Varying an antibody Fv against a globin

The target, a globin: MTGTSKPEIPVLIYRYQGPRRNIGYTLSPFYLKEQPDVSMDDMLFIYAVDFDYIQPFLEKHYPLIDALTGESMEKFDPCWDNPLMKEAWLMILEDLEQHPVEELELRSFIERFTFWIRKHVHQADGIEVSGNL

The starting Fv: VH: QITLKESGPTLVKPTQTLTLTCTFSGFSLRSSAGGVSWIRQPPGKALEWLALIRYLDKNNNNPSLKSRLTVTKDTSKNQVVLTMTNMDPVDTATYYCARVYREIRLDYWGQGTLVTVSS VL: DIQMTQSPSSLSTSVGDRVTITCRASQGIKRFLAWYQQKPGKAPKLLIYEASTLQSGVASRFSGSGSGTDFTFTISSLQPEDVATYFCQQYTRNVFTFGQGTKLEIK

Predicted starting complex, target first:
Amino acid sequence: MTGTSKPEIPVLIYRYQGPRRNIGYTLSPFYLKEQPDVSMDDMLFIYAVDFDYIQPFLEKHYPLIDALTGESMEKFDPCWDNPLMKEAWLMILEDLEQHPVEELELRSFIERFTFWIRKHVHQADGIEVSGNL
Amino acid sequence: QITLKESGPTLVKPTQTLTLTCTFSGFSLRSSAGGVSWIRQPPGKALEWLALIRYLDKNNNNPSLKSRLTVTKDTSKNQVVLTMTNMDPVDTATYYCARVYREIRLDYWGQGTLVTVSS
Amino acid sequence: DIQMTQSPSSLSTSVGDRVTITCRASQGIKRFLAWYQQKPGKAPKLLIYEASTLQSGVASRFSGSGSGTDFTFTISSLQPEDVATYFCQQYTRNVFTFGQGTKLEIK
């Protein structure tokens, strides 16, 4: 890699086998007060079909109050931004651990996902999941 | 209470650049809470989406007009600015700004401003 | 690009009648479709989002259904104040495409 290459957001794959496309979910550290410049290397992209396993665990936390606007968020929105606070993420991680999977590829995907969440959530206020479906 | 209002010239000559300002209140673009969209409607015709601007660099413009459109924001003034280059009589339309929020609801619209492109 | 084909283009019917308007997407858009009402000289008003969810403050005679490519908008009993043009709008991938509109009139 030279210093002139365009950075890309890392992709976590379980079963997606289609062409390279930017349709799915981008995860990014989330901050309530001051938004720092977030590097693409600190983001994660997951295709929609691979996010299917994760999405129900997030949905259990709705309805929520949007911490930035005070407006109600009735459910997870696949077409918009979904900020979840650190405390919600810690509960999601615990819930995932209590539902172990036997399939090796899905288990590996979940382990890499939870590792990424733990790495990025402790230094932020939460993680935002932005869908573009 | 959320409100939006479009302002700018109502008459523009062909080849000139149009600059429209959307001034809004009741929400902010300082964080991931919402967005502003520009939509236009030629007289008697369908709505045409122009652009969406959000708190970060999550901007998106209508691909058919991408080379002509620039959308910028001033979050301290609650303003969004649409710039459209090389105006043509076919660009004569009412221009609206609207709030975009979850479920892609365009739930609050400005009254619109008619921009006529004529010699 | 995803194209929205709306039909009919115009419709004239009587107060109390059931009105049905359809939109067809050129590709699957799941349930990411909204319906708008526009009266002459006014900005559009959101009626329905996510195919079938009624916006707050909208009369219950309005409803929507469908998923994938085929969507239907219904007024159960037409009222005089419902004279307007109706538009569908898809919003997949944060690219918004409007249908051409259906002009609704009373006989």

The site included an exposed stretch running from Met73 through Cys79 and Trp80 to Asn82, with acidic side chains at Glu71, Asp77, Asp81 and Glu128. Below, antibody residues are marked heavy or light, unmarked residues are the target's, and numbering is sequential along each chain. Every structure and effect came from a computer prediction, not a measurement. Each mutant was compared with the baseline, the best design up to that point.

The first mutant had valine in place of heavy Ser31, which rested against Leu68, and serine in place of heavy Arg102. That arginine lay against Met73 and Trp80 and hydrogen-bonded to Asn82 and the backbones of Lys75 and Asp81. Predicted affinity declined steeply, and no reliable complex emerged. Serine was probably too short to reach the arginine's partners.

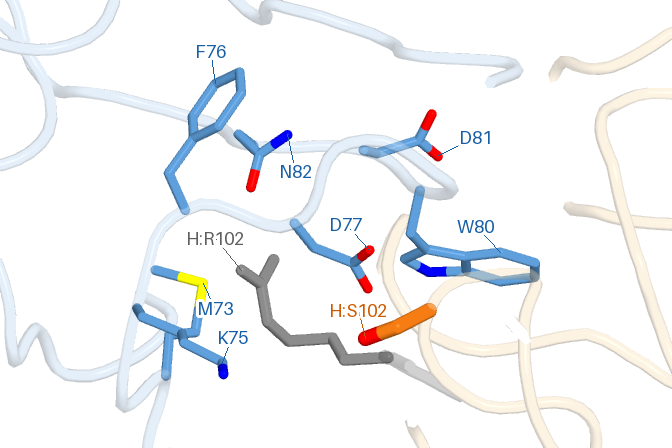
Serine (orange) in place of heavy Arg102 (gray), overlaid on the baseline pose, with target residues including Met73, Trp80 and Asn82 in blue. Only one of the repeated predictions is pictured each time, with dashes for its possible hydrogen bonds; the discussion ignores those that don't recur across predictions.

Next came asparagine in place of heavy Arg54, which touched Trp80 and formed a salt bridge with Asp81, and isoleucine in place of heavy Arg102. Modeling suggested far looser binding, without a trustworthy pose. Removing two positive charges beside an acidic surface was a plausible cause.

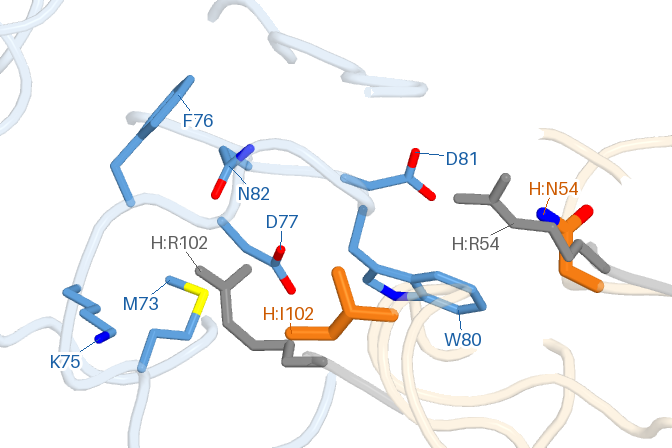
Heavy Ile102 and heavy Asn54 overlaid on the baseline pose near Trp80 and Asp81.

Glutamate in place of heavy Arg102 was paired with tyrosine in place of light Arg93, which touched Ile23 and made backbone hydrogen bonds with Asn132 and Leu133. The result was a large loss of predicted affinity. The pose was uncertain, but glutamate would lack arginine's hydrogen-bond donors and might repel nearby acids.

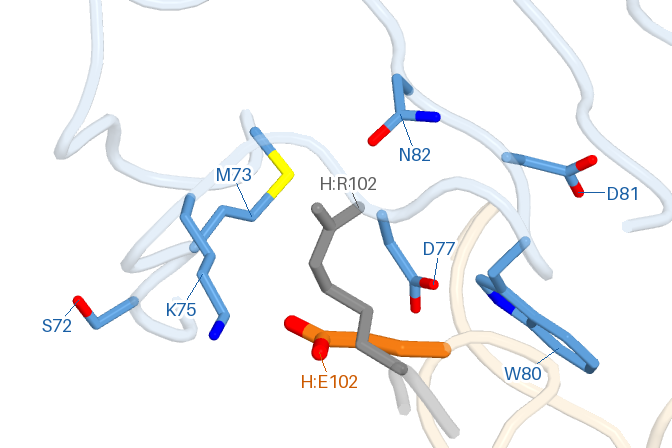
Heavy Glu102 overlaid on the baseline pose near Asp77, Trp80 and Asp81.

The fourth mutant put asparagine in place of heavy Glu103, whose backbone bonded to Asp77, and phenylalanine in place of light Tyr91, which sat against Cys79. For predicted binding, the pair was beneficial, and it joined the baseline. Heavy Asn103 kept the backbone bond without holding a negative charge beside Asp77, while light Phe91 touched both Cys79 and Trp80. Less repulsion, better packing or both could explain the gain.

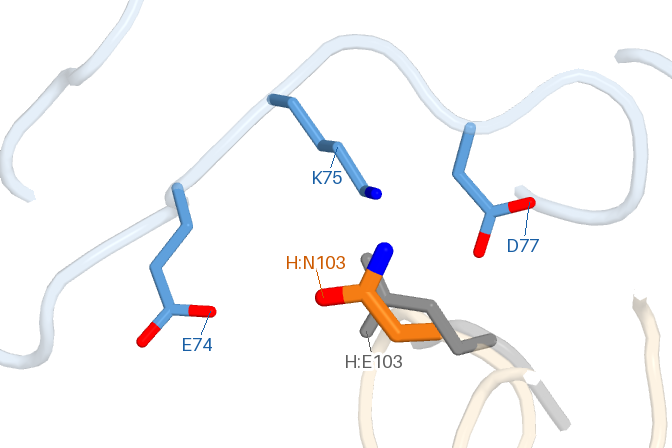
Asparagine in place of heavy Glu103, beside Glu74, Lys75 and Asp77.

Threonine in place of heavy Val100, a neighbor of Trp80, came with tyrosine in place of light Arg93, next to Ile23. Predicted affinity declined from the baseline. Both new residues kept the old contacts, and the tyrosine added packing against Leu133, so the contacts offered little explanation. A polar hydroxyl may have suited Trp80 less well than a methyl group.

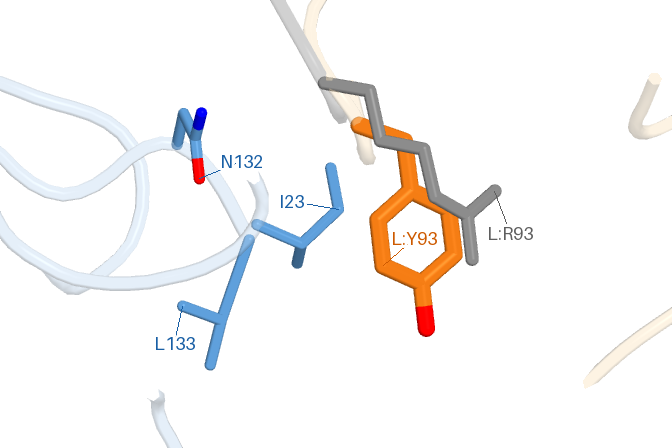
Tyrosine in place of light Arg93, with Ile23, Asn132 and Leu133.

The next mutant had arginine in place of heavy Tyr101, which touched Glu71 and bonded to the Ser72 backbone, and asparagine in place of light Arg93. The modeled complex pointed to much weaker binding. Heavy Arg101 formed a salt bridge with Glu71, while light Asn93 kept a backbone bond to Leu133 but lost Ile23. The new charge pair apparently could not make up for the lost contacts.

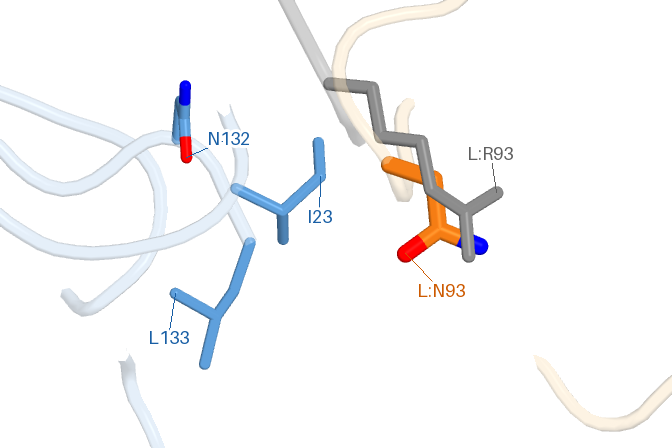
Asparagine in place of light Arg93, with Ile23, Asn132 and Leu133.

Threonine in place of heavy Gly34, which grazed Trp80, accompanied serine in place of heavy Ile104, which leaned on Cys79. This gave a predicted affinity gain, and both changes were carried forward. Heavy Thr34 only brushed Glu71 and Trp80, and heavy Ser104 hardly reached Cys79, so direct contacts did not explain the improvement.

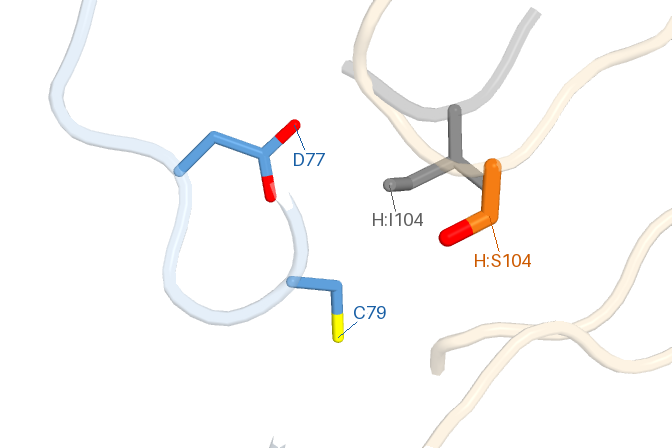
Serine in place of heavy Ile104, near Asp77 and Cys79.

The eighth mutant put leucine in place of both heavy Gly35, at the edge of Trp80, and heavy Arg102, still lying against Met73 and Trp80. The pair was predicted to be highly detrimental to binding, and no dependable pose was found. Leucine cannot supply the arginine's hydrogen bonds, and added bulk at the glycine may also have hurt.

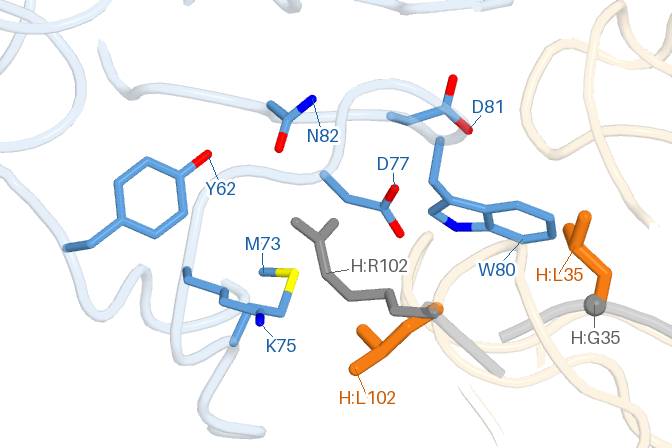
Heavy Leu102 and heavy Leu35 overlaid on the baseline pose, with Met73, Trp80 and Asn82.

Arginine went in place of heavy Ser31, which by now touched Thr69 and bonded to Glu71, and phenylalanine in place of heavy Tyr55, which touched Asp81 and bonded to Glu128. Computed affinity fell below the baseline. The new side chains rested on Leu68 and Gln35, respectively. Both hydrogen bonds were gone, along with those from heavy Ser32 to Asp66 and Trp80, which probably outweighed gains elsewhere.

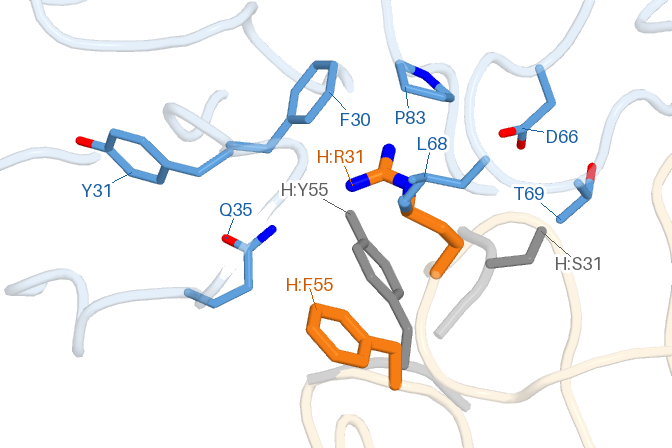
Heavy Arg31 and heavy Phe55 near Leu68 and Gln35, with the old binder overlaid on the new pose.

Then came histidine in place of heavy Arg30, which skimmed Asp66, Leu68 and Thr69, and leucine in place of heavy Arg54, the partner of Asp81. The model suggested a much looser complex. The histidine just reached Leu68, and the leucine still covered Trp80 but could form no salt bridge. That missing charge pair seemed the likelier cause.

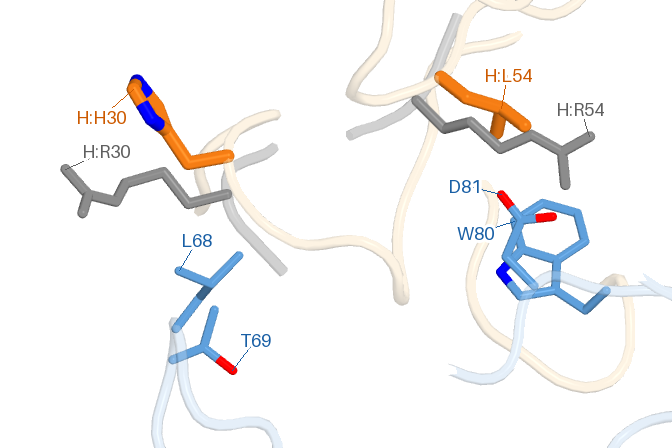
Heavy Leu54 and heavy His30, with Leu68, Thr69, Trp80 and Asp81.

Another mutant had tyrosine in place of heavy Lys58, which paired with Asp81 and Glu128 and bonded to Ser130, and isoleucine in place of light Phe91, which covered Cys79 and Trp80. A large predicted affinity loss followed. The tyrosine merely grazed Met43, and the isoleucine Cys79. Salt bridges and aromatic packing vanished together, so either could have mattered.

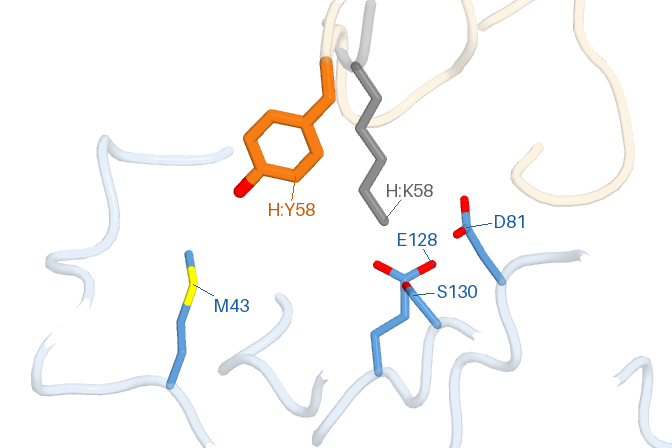
Tyrosine in place of heavy Lys58, with Met43, Asp81, Glu128 and Ser130.

Tyrosine in place of heavy Arg102, with its bonds to Lys75, Asp81 and Asn82, was combined with tryptophan in place of heavy Ser104, near Cys79. For modeled binding, this was very harmful. The tryptophan packed against Cys79, while the tyrosine touched Met73 and Glu74 and bonded to the latter's backbone. Like the other replacements for this arginine, it seemed unable to reproduce the original network, though none was tested alone.

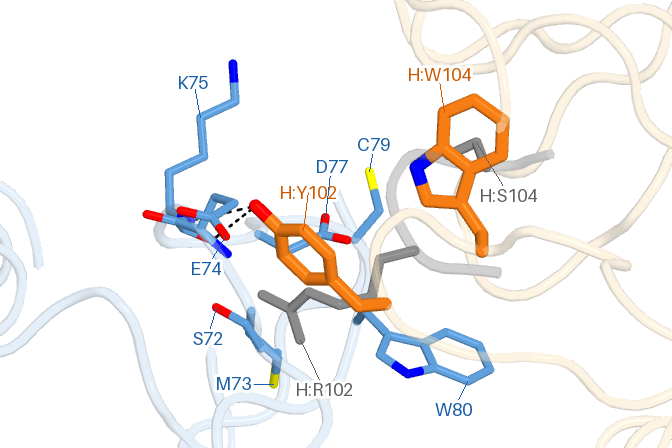
Heavy Tyr102 and heavy Trp104, with Met73, Glu74, Cys79 and Trp80.

Glutamate returned in place of heavy Asn103, beside Asp77, along with valine in place of light Thr92, which lay against Leu133. Predicted affinity declined. The backbone bond to Asp77 survived, but the two acids were neighbors again, and the valine scarcely met Leu133. Repulsion would fit both this result and the earlier gain with asparagine.

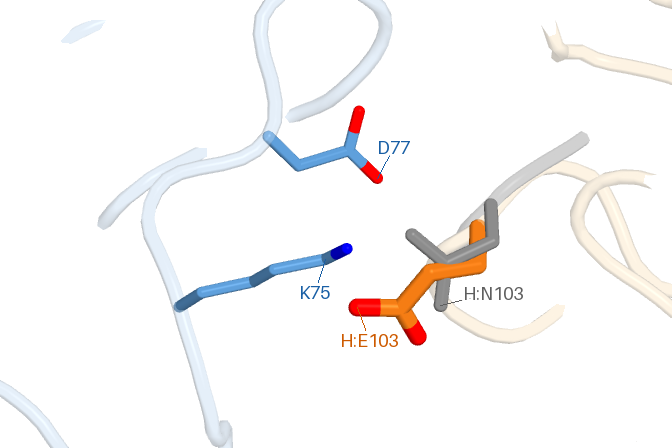
Glutamate in place of heavy Asn103, beside Lys75 and Asp77.

Aspartate in place of heavy Leu56, which touched Gln35, came with leucine in place of heavy Val100, against Trp80. Modeling indicated far weaker binding and gave no reliable pose. Another acid near an acidic surface, or crowding at Trp80, might have been responsible.

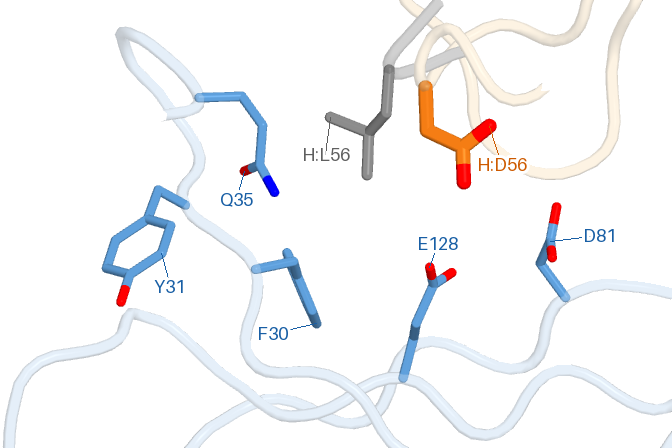
Heavy Asp56 overlaid on the baseline pose, with Gln35, Asp81 and Glu128.

Threonine in place of heavy Asn59, which had no lasting target contact, was paired with histidine in place of heavy Asn103, bonded to Asp77. The mutant gained predicted affinity and became the baseline. The threonine also made no stable contact, whereas the histidine kept the backbone bond and packed against Lys75 and Asp77, making it the likelier contributor.

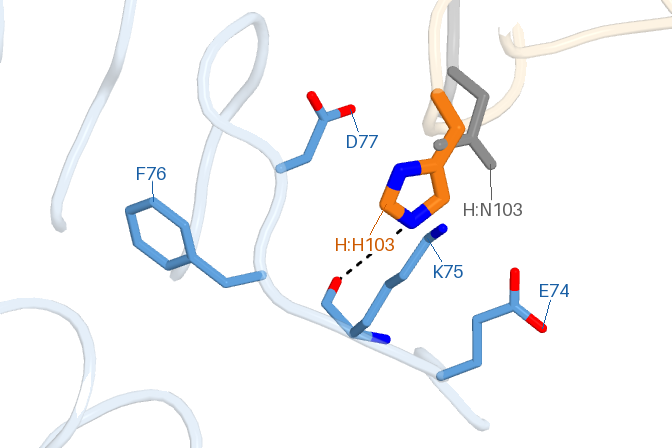
Histidine in place of heavy Asn103, with Lys75, Phe76 and Asp77.

That mutant was the best overall, with predicted binding far above the start. It carried heavy Thr34, Thr59, His103 and Ser104, plus light Phe91.

Its sequence: VH: QITLKESGPTLVKPTQTLTLTCTFSGFSLRSSATGVSWIRQPPGKALEWLALIRYLDKTNNNPSLKSRLTVTKDTSKNQVVLTMTNMDPVDTATYYCARVYRHSRLDYWGQGTLVTVSS VL: DIQMTQSPSSLSTSVGDRVTITCRASQGIKRFLAWYQQKPGKAPKLLIYEASTLQSGVASRFSGSGSGTDFTFTISSLQPEDVATYFCQQFTRNVFTFGQGTKLEIK

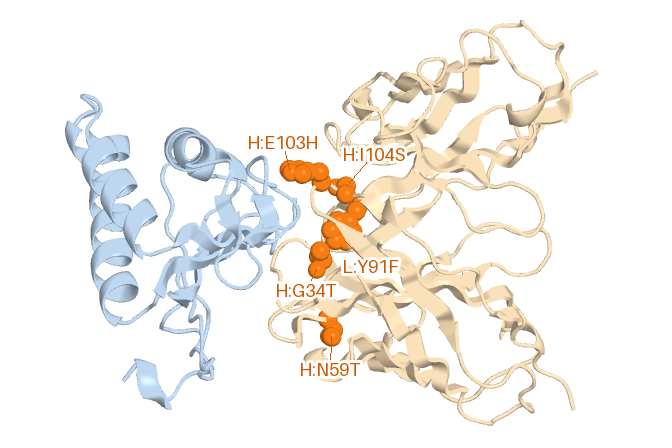
The final complex, with the target pale blue, the binder pale orange and side chains that differ from the start as orange spheres.

The predictions favored arginine at heavy 102, where it combined packing with hydrogen bonding, and positive side chains at heavy 54 and 58, facing Asp81 and Glu128. Around Cys79 and Trp80, they preferred a compact valine at heavy 100 and an aromatic ring at light 91. The best design also had hydrogen-bonding side chains at heavy 31, 55 and 101, arginine at light 93 against Ile23, and histidine at heavy 103. Because changes came in pairs, these preferences remained inferences, but they argued against replacing heavy Arg102, removing the salt bridges to Asp81, or placing an acid beside Asp77.